# Nanobody variants against CB1 cannabinoid receptor-interacting protein 1

Target, CB1 cannabinoid receptor-interacting protein 1: MDGVPPIVDIAISLRIQPNDGPVFFKVDGTRFGQNRTIKLLTGSKYKIEVVLKPGTVEAINMNIGGIVFPLEEQSRDEESVVYHGKYDTEGVPHTKSGDRQPVQVAMEFIKAGTFETVWQAKYYNYYKREHCQFGNKFSTIDYECKPNETRTLMWINKESFN

Starting nanobody, numbered sequentially along the chain: QVQLQESGGGLVQPGGSLRLSCAASGFSVSLYAMNWVRQAPGEGREWVSSISALSTRTYYADSVKGRFTIARDNVKNTLYLLMDSLKSDDTAVYYCARSFVNSRDNFEQYESWGQGTQVTVSS

Predicted structure:
């Protein structure tokens, strides 16, 4: 027993700044490979909140689409720990009309290994920002994860949008 | 339509080698976690190997570590399993499968499966 829990729950939320606005997804079904497409705005700053359970795990940073940012601890108890990060989409090109874009997402942990997944996303430029708000609002994307035996990777047992 | 078609199975002697192929259409193999899963006669499905989406990170069941290699060719849109030092216990139907996440043996997370290719290792 190395103090790494058998299950790590990860809840990720995004809020567009400065007004702490919600993020939306579109239901695409099977047309692009994933059912849901996360809608994001280029040239924008997003507050990332990560809630981890149990509160004994430690995260370092997060990578969204090649953009790496630190995770800053906000609070911690035995049940959970909350981190914040700043995801800046300045310089991210918008997604071509009719397309969807795979976005690599990773989170590094001190002891528990790496969380990795791919989001299906569409990036809108500022002039189409109203289209970014059409769809289904979500609070978090939730993951049930299991660190592997070498603590280099977390297996993802379940993913859900809430 | 998403389709996966395995090939390259066959009869081989213990200690032999095989390369399995999984031709994919309707999606890019680089954009998803790709998996090999096998099923021996009368047994449940066993996770064999995975390769992560958008990366070259690879993972193996303990029973095949050091003997099997998963790889993909993004130009040919094909997943491979290179099998060396084959044992009778490796006899199974081998399936390739696509998943959004690296779920190992939680097969409910696998959305697309091939039809399988038979590998028989016998002396």
């Amino acid at each position: 027993m190395d103090g790494v829990p058998p299950i790590v729950d990860i809840a990720i939320s995004l809020r567009i700044q400065p007004n702490d606005g919600p993020v939306f997804f579109k239901v695409d079904g099977t047309r692009f490979g994933q059912n849901r497409t996360i809608k994001l705005l280029t040239g924008s700053k997003y507050k990332i909140e990560v809630v981890l359970k149990p509160g004994t795990v430690e995260a370092i940073n997060m990578n969204i689409g090649g953009i790496v940012f630190p995770l800053e601890e906000q609070s911690r108890d035995e049940e959970s720990v909350v981190y914040h990060g700043k995801y800046d989409t300045e310089g991210v090109p918008h997604t071509k009309s009719g397309d969807r874009q795979p976005v690599q997402v990773a989170m590094e942990f001190i002891k528990a290994g790496t969380f990795e997944t791919v989001w299906q996303a569409k990036y809108y430029n500022y002039y189409k920002r109203e289209h970014c708000q059409f769809g289904n609002k979500f609070s978090t994307i939730d993951y049930e994860c299991k660190p592997n035996e070498t603590r280099t990777l977390m297996w993802i047992n379940k993913e859900s949008f809430n | 339509q998403v389709q996966l078609q395995e090939s390259g199975g066959g009869l081989v002697q213990p200690g032999g080698s095989l390369r399995l192929s999984c031709a994919a259409s309707g999606f890019s193999v680089s954009l998803y976690a790709m998996n090999w899963v096998r099923q021996a006669p009368g047994e449940g499905r066993e996770w064999v190997s995975s390769i992560s989406a958008l990366s070259t990170r690879t993972y193996y069941a303990d029973s095949v570590k050091g003997r099997f290699t998963i790889a993909r060719d993004n130009v040919k849109n094909t997943l491979y399993l290179l099998m060396d030092s084959l044992k009778s216990d490796d006899t199974a139907v081998y399936y390739c499968a696509r998943s959004f996440v690296n779920s190992r043996d939680n097969f409910e997370q696998y959305e697309s499966w091939g039809q399988g290719t038979q590998v028989t290792v016998s002396s």

All structures and binding outcomes here are computed predictions, not measurements.

## The binder's loops at target Trp155, Glu116 and Pro102

Judged against the starting design, N102P is predicted to confer greatly diminished binding. In the binder's CDR3, Asn102 rests against target Trp155 and shares a backbone hydrogen bond with target Ile156. With proline there, the binder cannot be placed reliably on the target. Proline restricts the backbone, which this version of the binder may tolerate poorly, and the mutation is dropped.

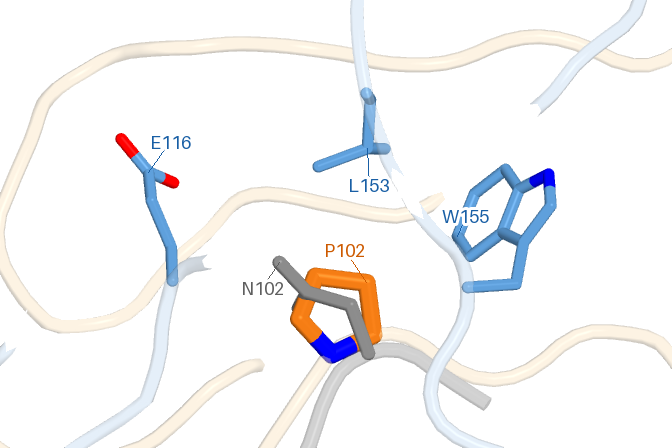
N102P overlaid on the earlier design's pose, with the old side chain gray, the new one orange, and target Glu116, Leu153 and Trp155 blue. Here and below, any dashes link polar atoms that lie close in one sampled model; some don't hold up in repeat predictions, and the text doesn't count them.

If L54I were made, binding would be expected to improve. In CDR2, Leu54 lies against target Gln104, whereas Ile54 also reaches target Val105, Ala106 and Glu116, and its backbone hydrogen-bonds to that glutamate. Binder Ser55 gains backbone and side-chain hydrogen bonds to the same glutamate, and binder Arg57 meets target Thr152. Branching closer to the backbone seems to seat the loop better on these strands. L54I is carried forward.

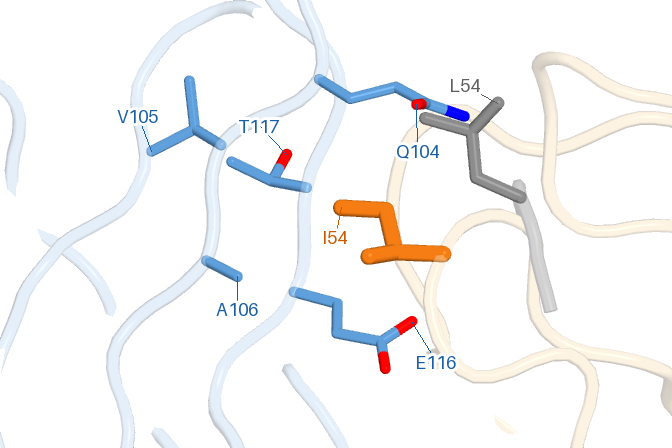
L54I, with the old binder overlaid on the new pose, beside target Gln104, Val105, Ala106 and Glu116.

The next variant adds N102P to the Ile54 design, and the predicted verdict is strongly destabilizing for binding. Binder Asn102 now contacts target Leu153 as well as Trp155 and keeps its backbone bond to target Ile156. Proline again leaves no dependable bound model, so the improved CDR2 is not enough to accommodate it. Asparagine stays.

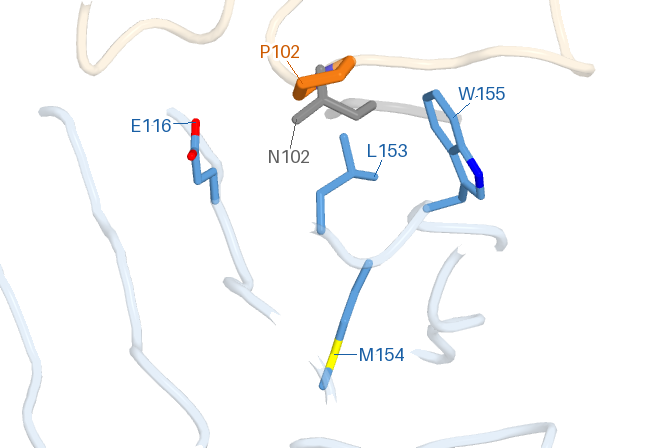
N102P beside target Glu116, Leu153, Met154 and Trp155.

Looking at S30Y+S52R+R57T+N102Y, the computed binding verdict is highly unfavorable. Beforehand, Ser30 in CDR1 and Ser52 in CDR2 only graze target Gln104 and Glu116, respectively. Binder Arg57 leans on target Thr152, and binder Asn102 sits against target Leu153 and Trp155. The variant has no trustworthy placement and is set aside. A tyrosine ring might crowd binder position 102, but no single mutation can be blamed.

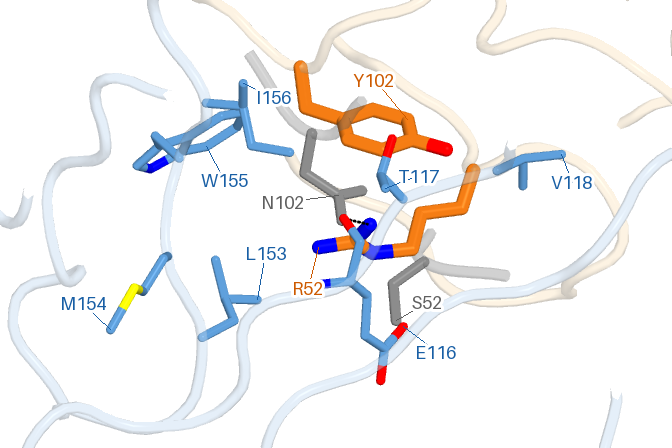
N102Y and S52R among target Glu116, Val118, Leu153, Trp155 and Ile156.

Carrying L31I+A53R+N102S+N106L, the binder is predicted to attach far less firmly. Its Leu31 in CDR1 and Ala53 in CDR2 have only glancing contacts to lose. In CDR3, serine shortens the side chain facing target Leu153 and Trp155, and leucine cannot reproduce the hydrogen bond from binder Asn106 to the backbone of target Asn157. Either could matter, though the bound arrangement is too uncertain to tell. None is kept.

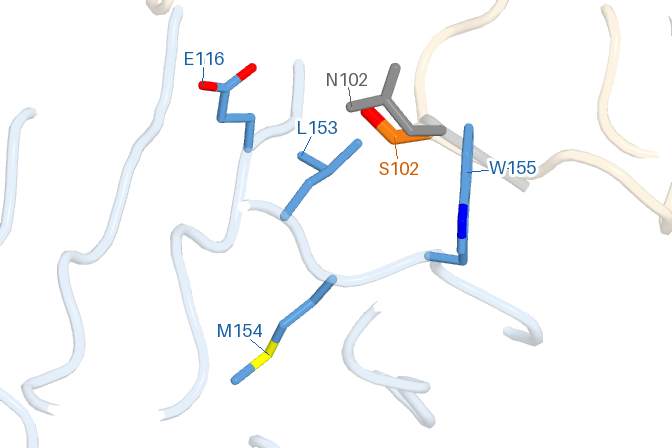
N102S beside target Glu116, Leu153, Met154 and Trp155.

Judged against the best design so far, Y32K confers much weaker predicted binding. Tyr32 in CDR1 lies against target Pro102 and Val118, and the lysine variant finds no convincing position. A flexible, charged side chain is probably a poor substitute for an aromatic ring on this nonpolar patch. Tyrosine is retained.

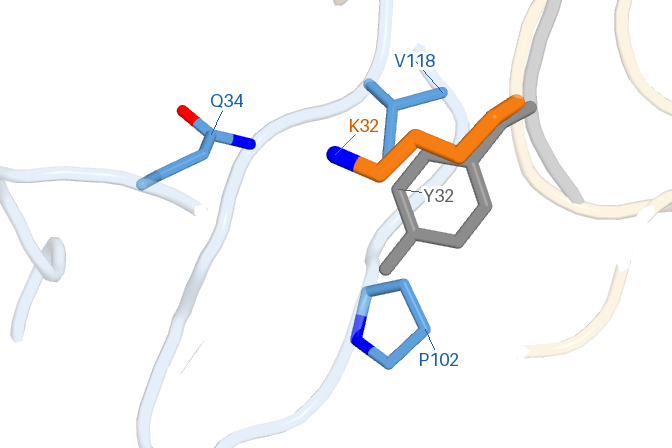
Y32K overlaid on the earlier design's pose, with target Gln34, Pro102 and Val118.

## CDR3 and the target strand around Ile156

If Q109L were made, binding would be expected to improve greatly. Gln109 in CDR3 only skims the target from Ile156 to Glu159, while Leu109 settles against target Ile156 and Asn157. Elsewhere, binder Asn102 gains a hydrogen bond to target Glu116, binder Ser103 gains one to the backbone of target Ile156, and binder Asp105 forms a salt bridge with target Lys146. Binder Phe100 loses its contact with target Gly33. A nonpolar partner for the target's isoleucine plausibly helps seat the whole loop. Q109L joins L54I in the best design so far.

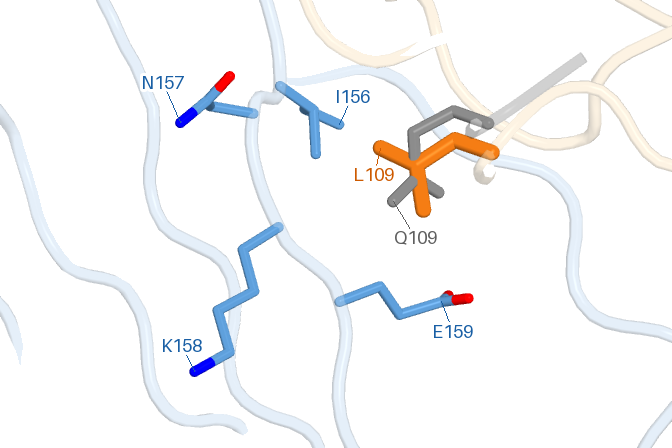
Q109L beside target Ile156, Asn157, Lys158 and Glu159.

For the variant E111D, the predicted verdict is neutral for binding. Glu111 in CDR3 has no lasting contact with the target, and Asp111 merely brushes target Gln34. Shortening a peripheral side chain while keeping its charge appears to matter little, and the mutation is not adopted.

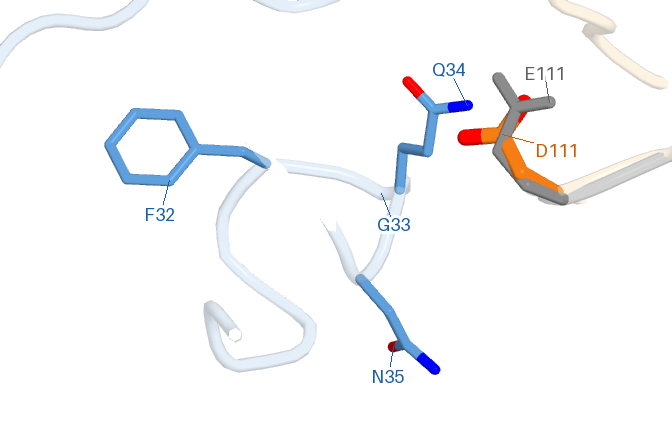
E111D near target Phe32, Gly33, Gln34 and Asn35.

Looking at F100V+S103D+N106P+E111D, the modelled binding verdict is strongly unfavorable. Before these CDR3 mutations, binder Phe100 presses against target Val118 and uses its backbone to hydrogen-bond with target Thr117 and Val118. Binder Ser103 and Asn106 bond to the target backbone at Ile156 and Asn157, respectively. No reliable complex emerges afterward, and the set is discarded. Since E111D alone is neutral, the cause probably lies among the other three, which remove a ring and two side-chain hydrogen-bond donors.

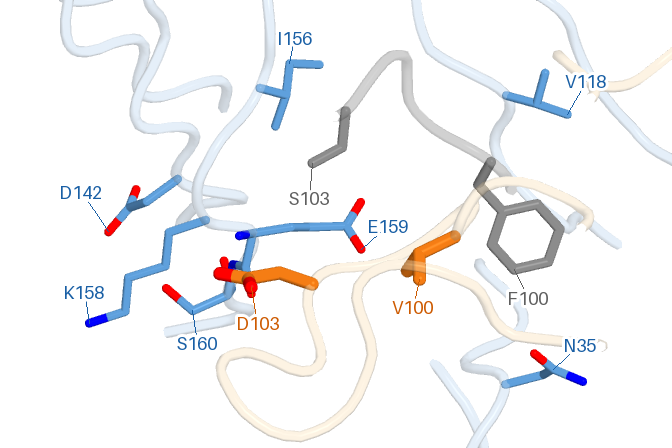
S103D and F100V overlaid on the earlier design's pose, with target residues including Val118, Ile156, Lys158 and Glu159.

Carrying R104P, the binder is expected to attach less firmly. Both arginine and proline at this CDR3 position contact target Trp155. However, binder framework residue Trp47 loses its contact with that tryptophan, binder Asn102 loses its bond to target Glu116, and the salt bridge from binder Asp105 to target Lys146 disappears. Proline may reshape the loop at a cost to surrounding contacts, so arginine stays.

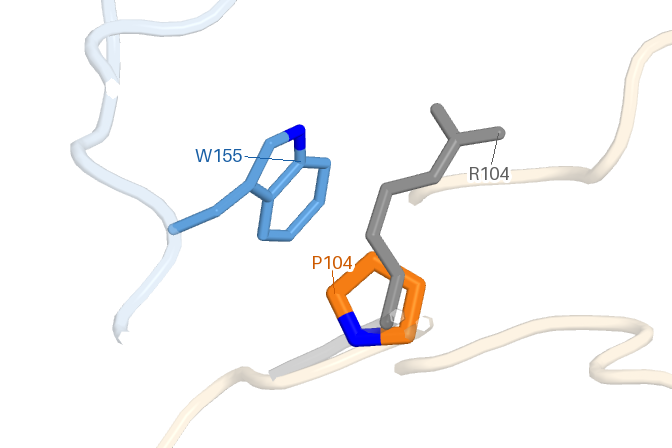
R104P beside target Trp155.

## The binder's loops across target Gln104, Glu116 and Thr152

Judged against the best design so far, S30T confers essentially no change in predicted binding. Either side chain at this CDR1 position makes only faint contact with target Gln104. Binder Phe100 gains contact with target Gln120, while binder Asp105 loses its salt bridge to target Lys146, suggesting that this bridge is dispensable. Serine is kept.

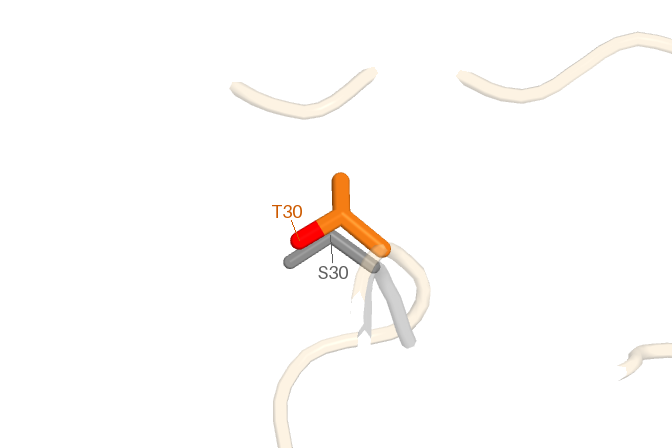
S30T, with no target residue near enough to be drawn.

If S52M were made, predicted binding would stay about the same. Ser52 in CDR2 hardly reaches target Glu116, whereas methionine lies against target Glu116, Leu153 and Trp155. Binder Phe100 gains target Gln120, and binder Asn102 shifts its hydrogen bond to the backbone of target Glu116. Meanwhile, binder Leu109 loses its packing against target Ile156 and Asn157. The gains and losses may cancel, and the mutation is left out.

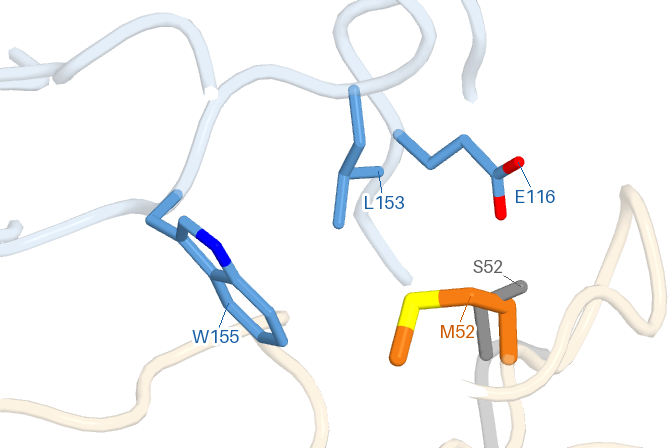
S52M beside target Glu116, Leu153 and Trp155.

For the variant S50Y+S52I+N102M+E111R, the computed verdict is severely destabilizing for binding. In CDR2, Tyr50 is as marginal a partner for target Trp155 as serine, although Ile52 gains packing against target Glu116. Binder Met102 keeps target Leu153 and the backbone bond to target Ile156, but gives up target Trp155 and the bond to Glu116. Binder Arg111 only skirts target Gly33 to Asn35 and Glu159.

Binder Phe100 gains target Gln120, but binder Ser55 loses its bonds to target Glu116 and binder Arg57 leaves target Thr152. The depleted bonding around the glutamate may contribute, though the mutations cannot be separated. None is carried forward.

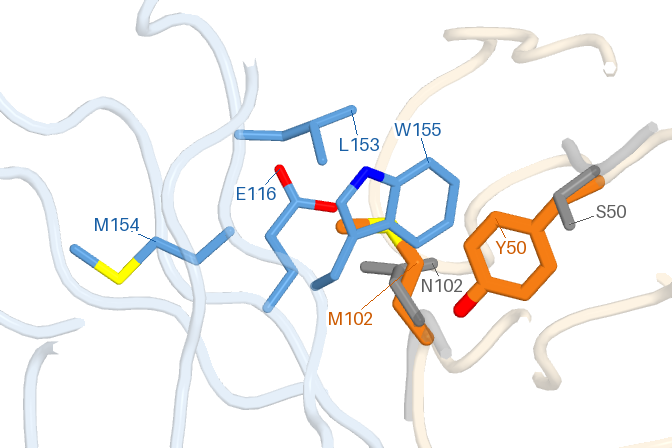
N102M and S50Y beside target Glu116, Leu153, Met154 and Trp155.

Looking at L31F+S50T+S52R+S103T, the predicted binding verdict is neutral. Binder Phe31 preserves the contact with target Pro102, binder Thr103 preserves the bond to the backbone of target Ile156, and binder Thr50 engages target Trp155 more fully than serine. Binder Arg52 forms a salt bridge with target Glu116, contacts target Leu153 and bonds to the backbone of target Thr152. Binder Ala53 gains a backbone bond to the glutamate, but binder Ser55 loses its bonds there and binder Ile54 loses target Val105. CDR2 appears to exchange one set of contacts for a comparable one, and the set is not adopted.

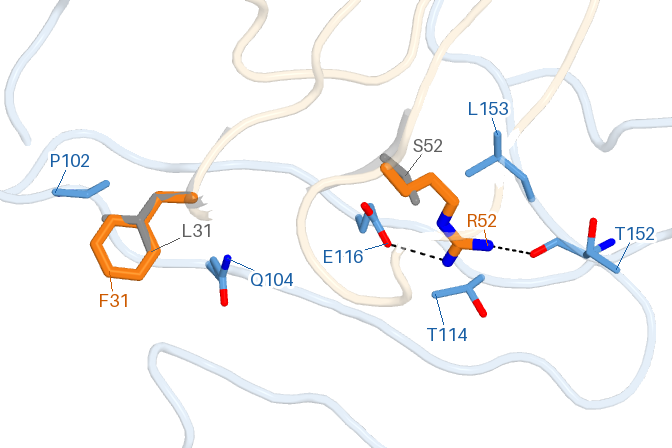
S52R and L31F among target Pro102, Gln104, Glu116, Thr152 and Leu153.

Carrying R57L+T58A+N102P+E111D, the binder is predicted to attach more firmly. In CDR2, Leu57 takes over arginine's contact with target Thr152, and position 58 has no persistent contact before or after. Binder Asp111 just grazes target Phe32. Binder Pro102 gives up the hydrogen bond to target Glu116 but nestles against target Leu153, Trp155 and now Ile156. Its backbone bond to that isoleucine survives, presumably through its carbonyl, since proline has no amide hydrogen. Binder Val101 and Asn106 gain packing against target Thr117 and Asn157, respectively.

Proline's earlier poor showing therefore seems to depend on context. Binder Leu109 or the accompanying mutations may let the loop accept it, but the contacts do not settle which, and no one mutation earns the credit. All four are kept.

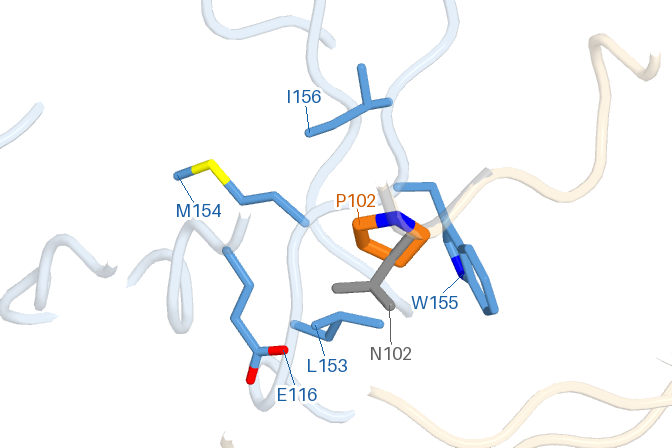
N102P beside target Glu116, Leu153, Trp155 and Ile156.

## The whole interface

The best design overall carries L54I+R57L+T58A+N102P+Q109L+E111D. It is predicted to bind far better than the start, with a confidently modelled interface.

Its sequence: QVQLQESGGGLVQPGGSLRLSCAASGFSVSLYAMNWVRQAPGEGREWVSSISAISTLAYYADSVKGRFTIARDNVKNTLYLLMDSLKSDDTAVYYCARSFVPSRDNFELYDSWGQGTQVTVSS

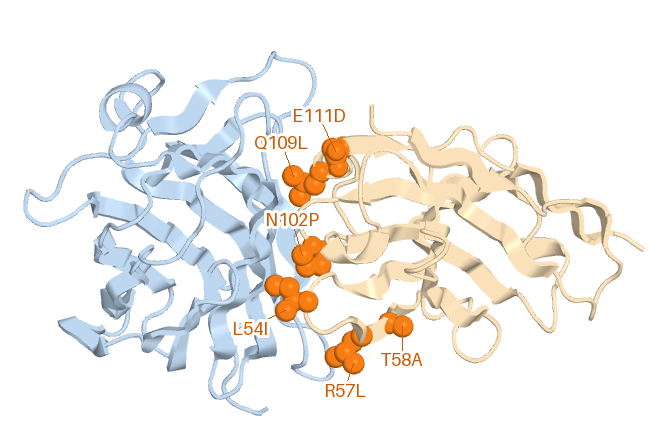
The final complex, with the target pale blue, the binder pale orange and side chains that differ from the start as orange spheres.

The predictions favor a binder that combines nonpolar packing with hydrogen bonds to the backbone of the target's strands. The clearest gains come from binder Leu109, an aliphatic partner for target Ile156 and Asn157, and the β-branched binder Ile54, set against target Gln104, Ala106 and Glu116. In CDR3, Phe100 and Pro102 pair backbone to backbone with target Val118 and Ile156, while small polar side chains at binder positions 103 and 106 bond to the target backbone at Ile156 and Asn157.

Target Trp155 is surrounded by binder Trp47, Ser50, Tyr59, Pro102 and Arg104. The models also favor an aromatic ring at binder position 32 over target Pro102 and Val118, and a polar partner such as binder Ser55 for target Glu116. Conservative swaps at binder positions 30 and 111 change little, and extra contacts from position 52 bring no net gain in these variants.

The predictions argue against lysine at binder position 32, proline at 104, and replacing several of CDR3's strand-binding residues together. Proline at binder position 102 is favored only in the company of Leu109 and the mutations introduced alongside it, so it should not be assumed to transfer to another design.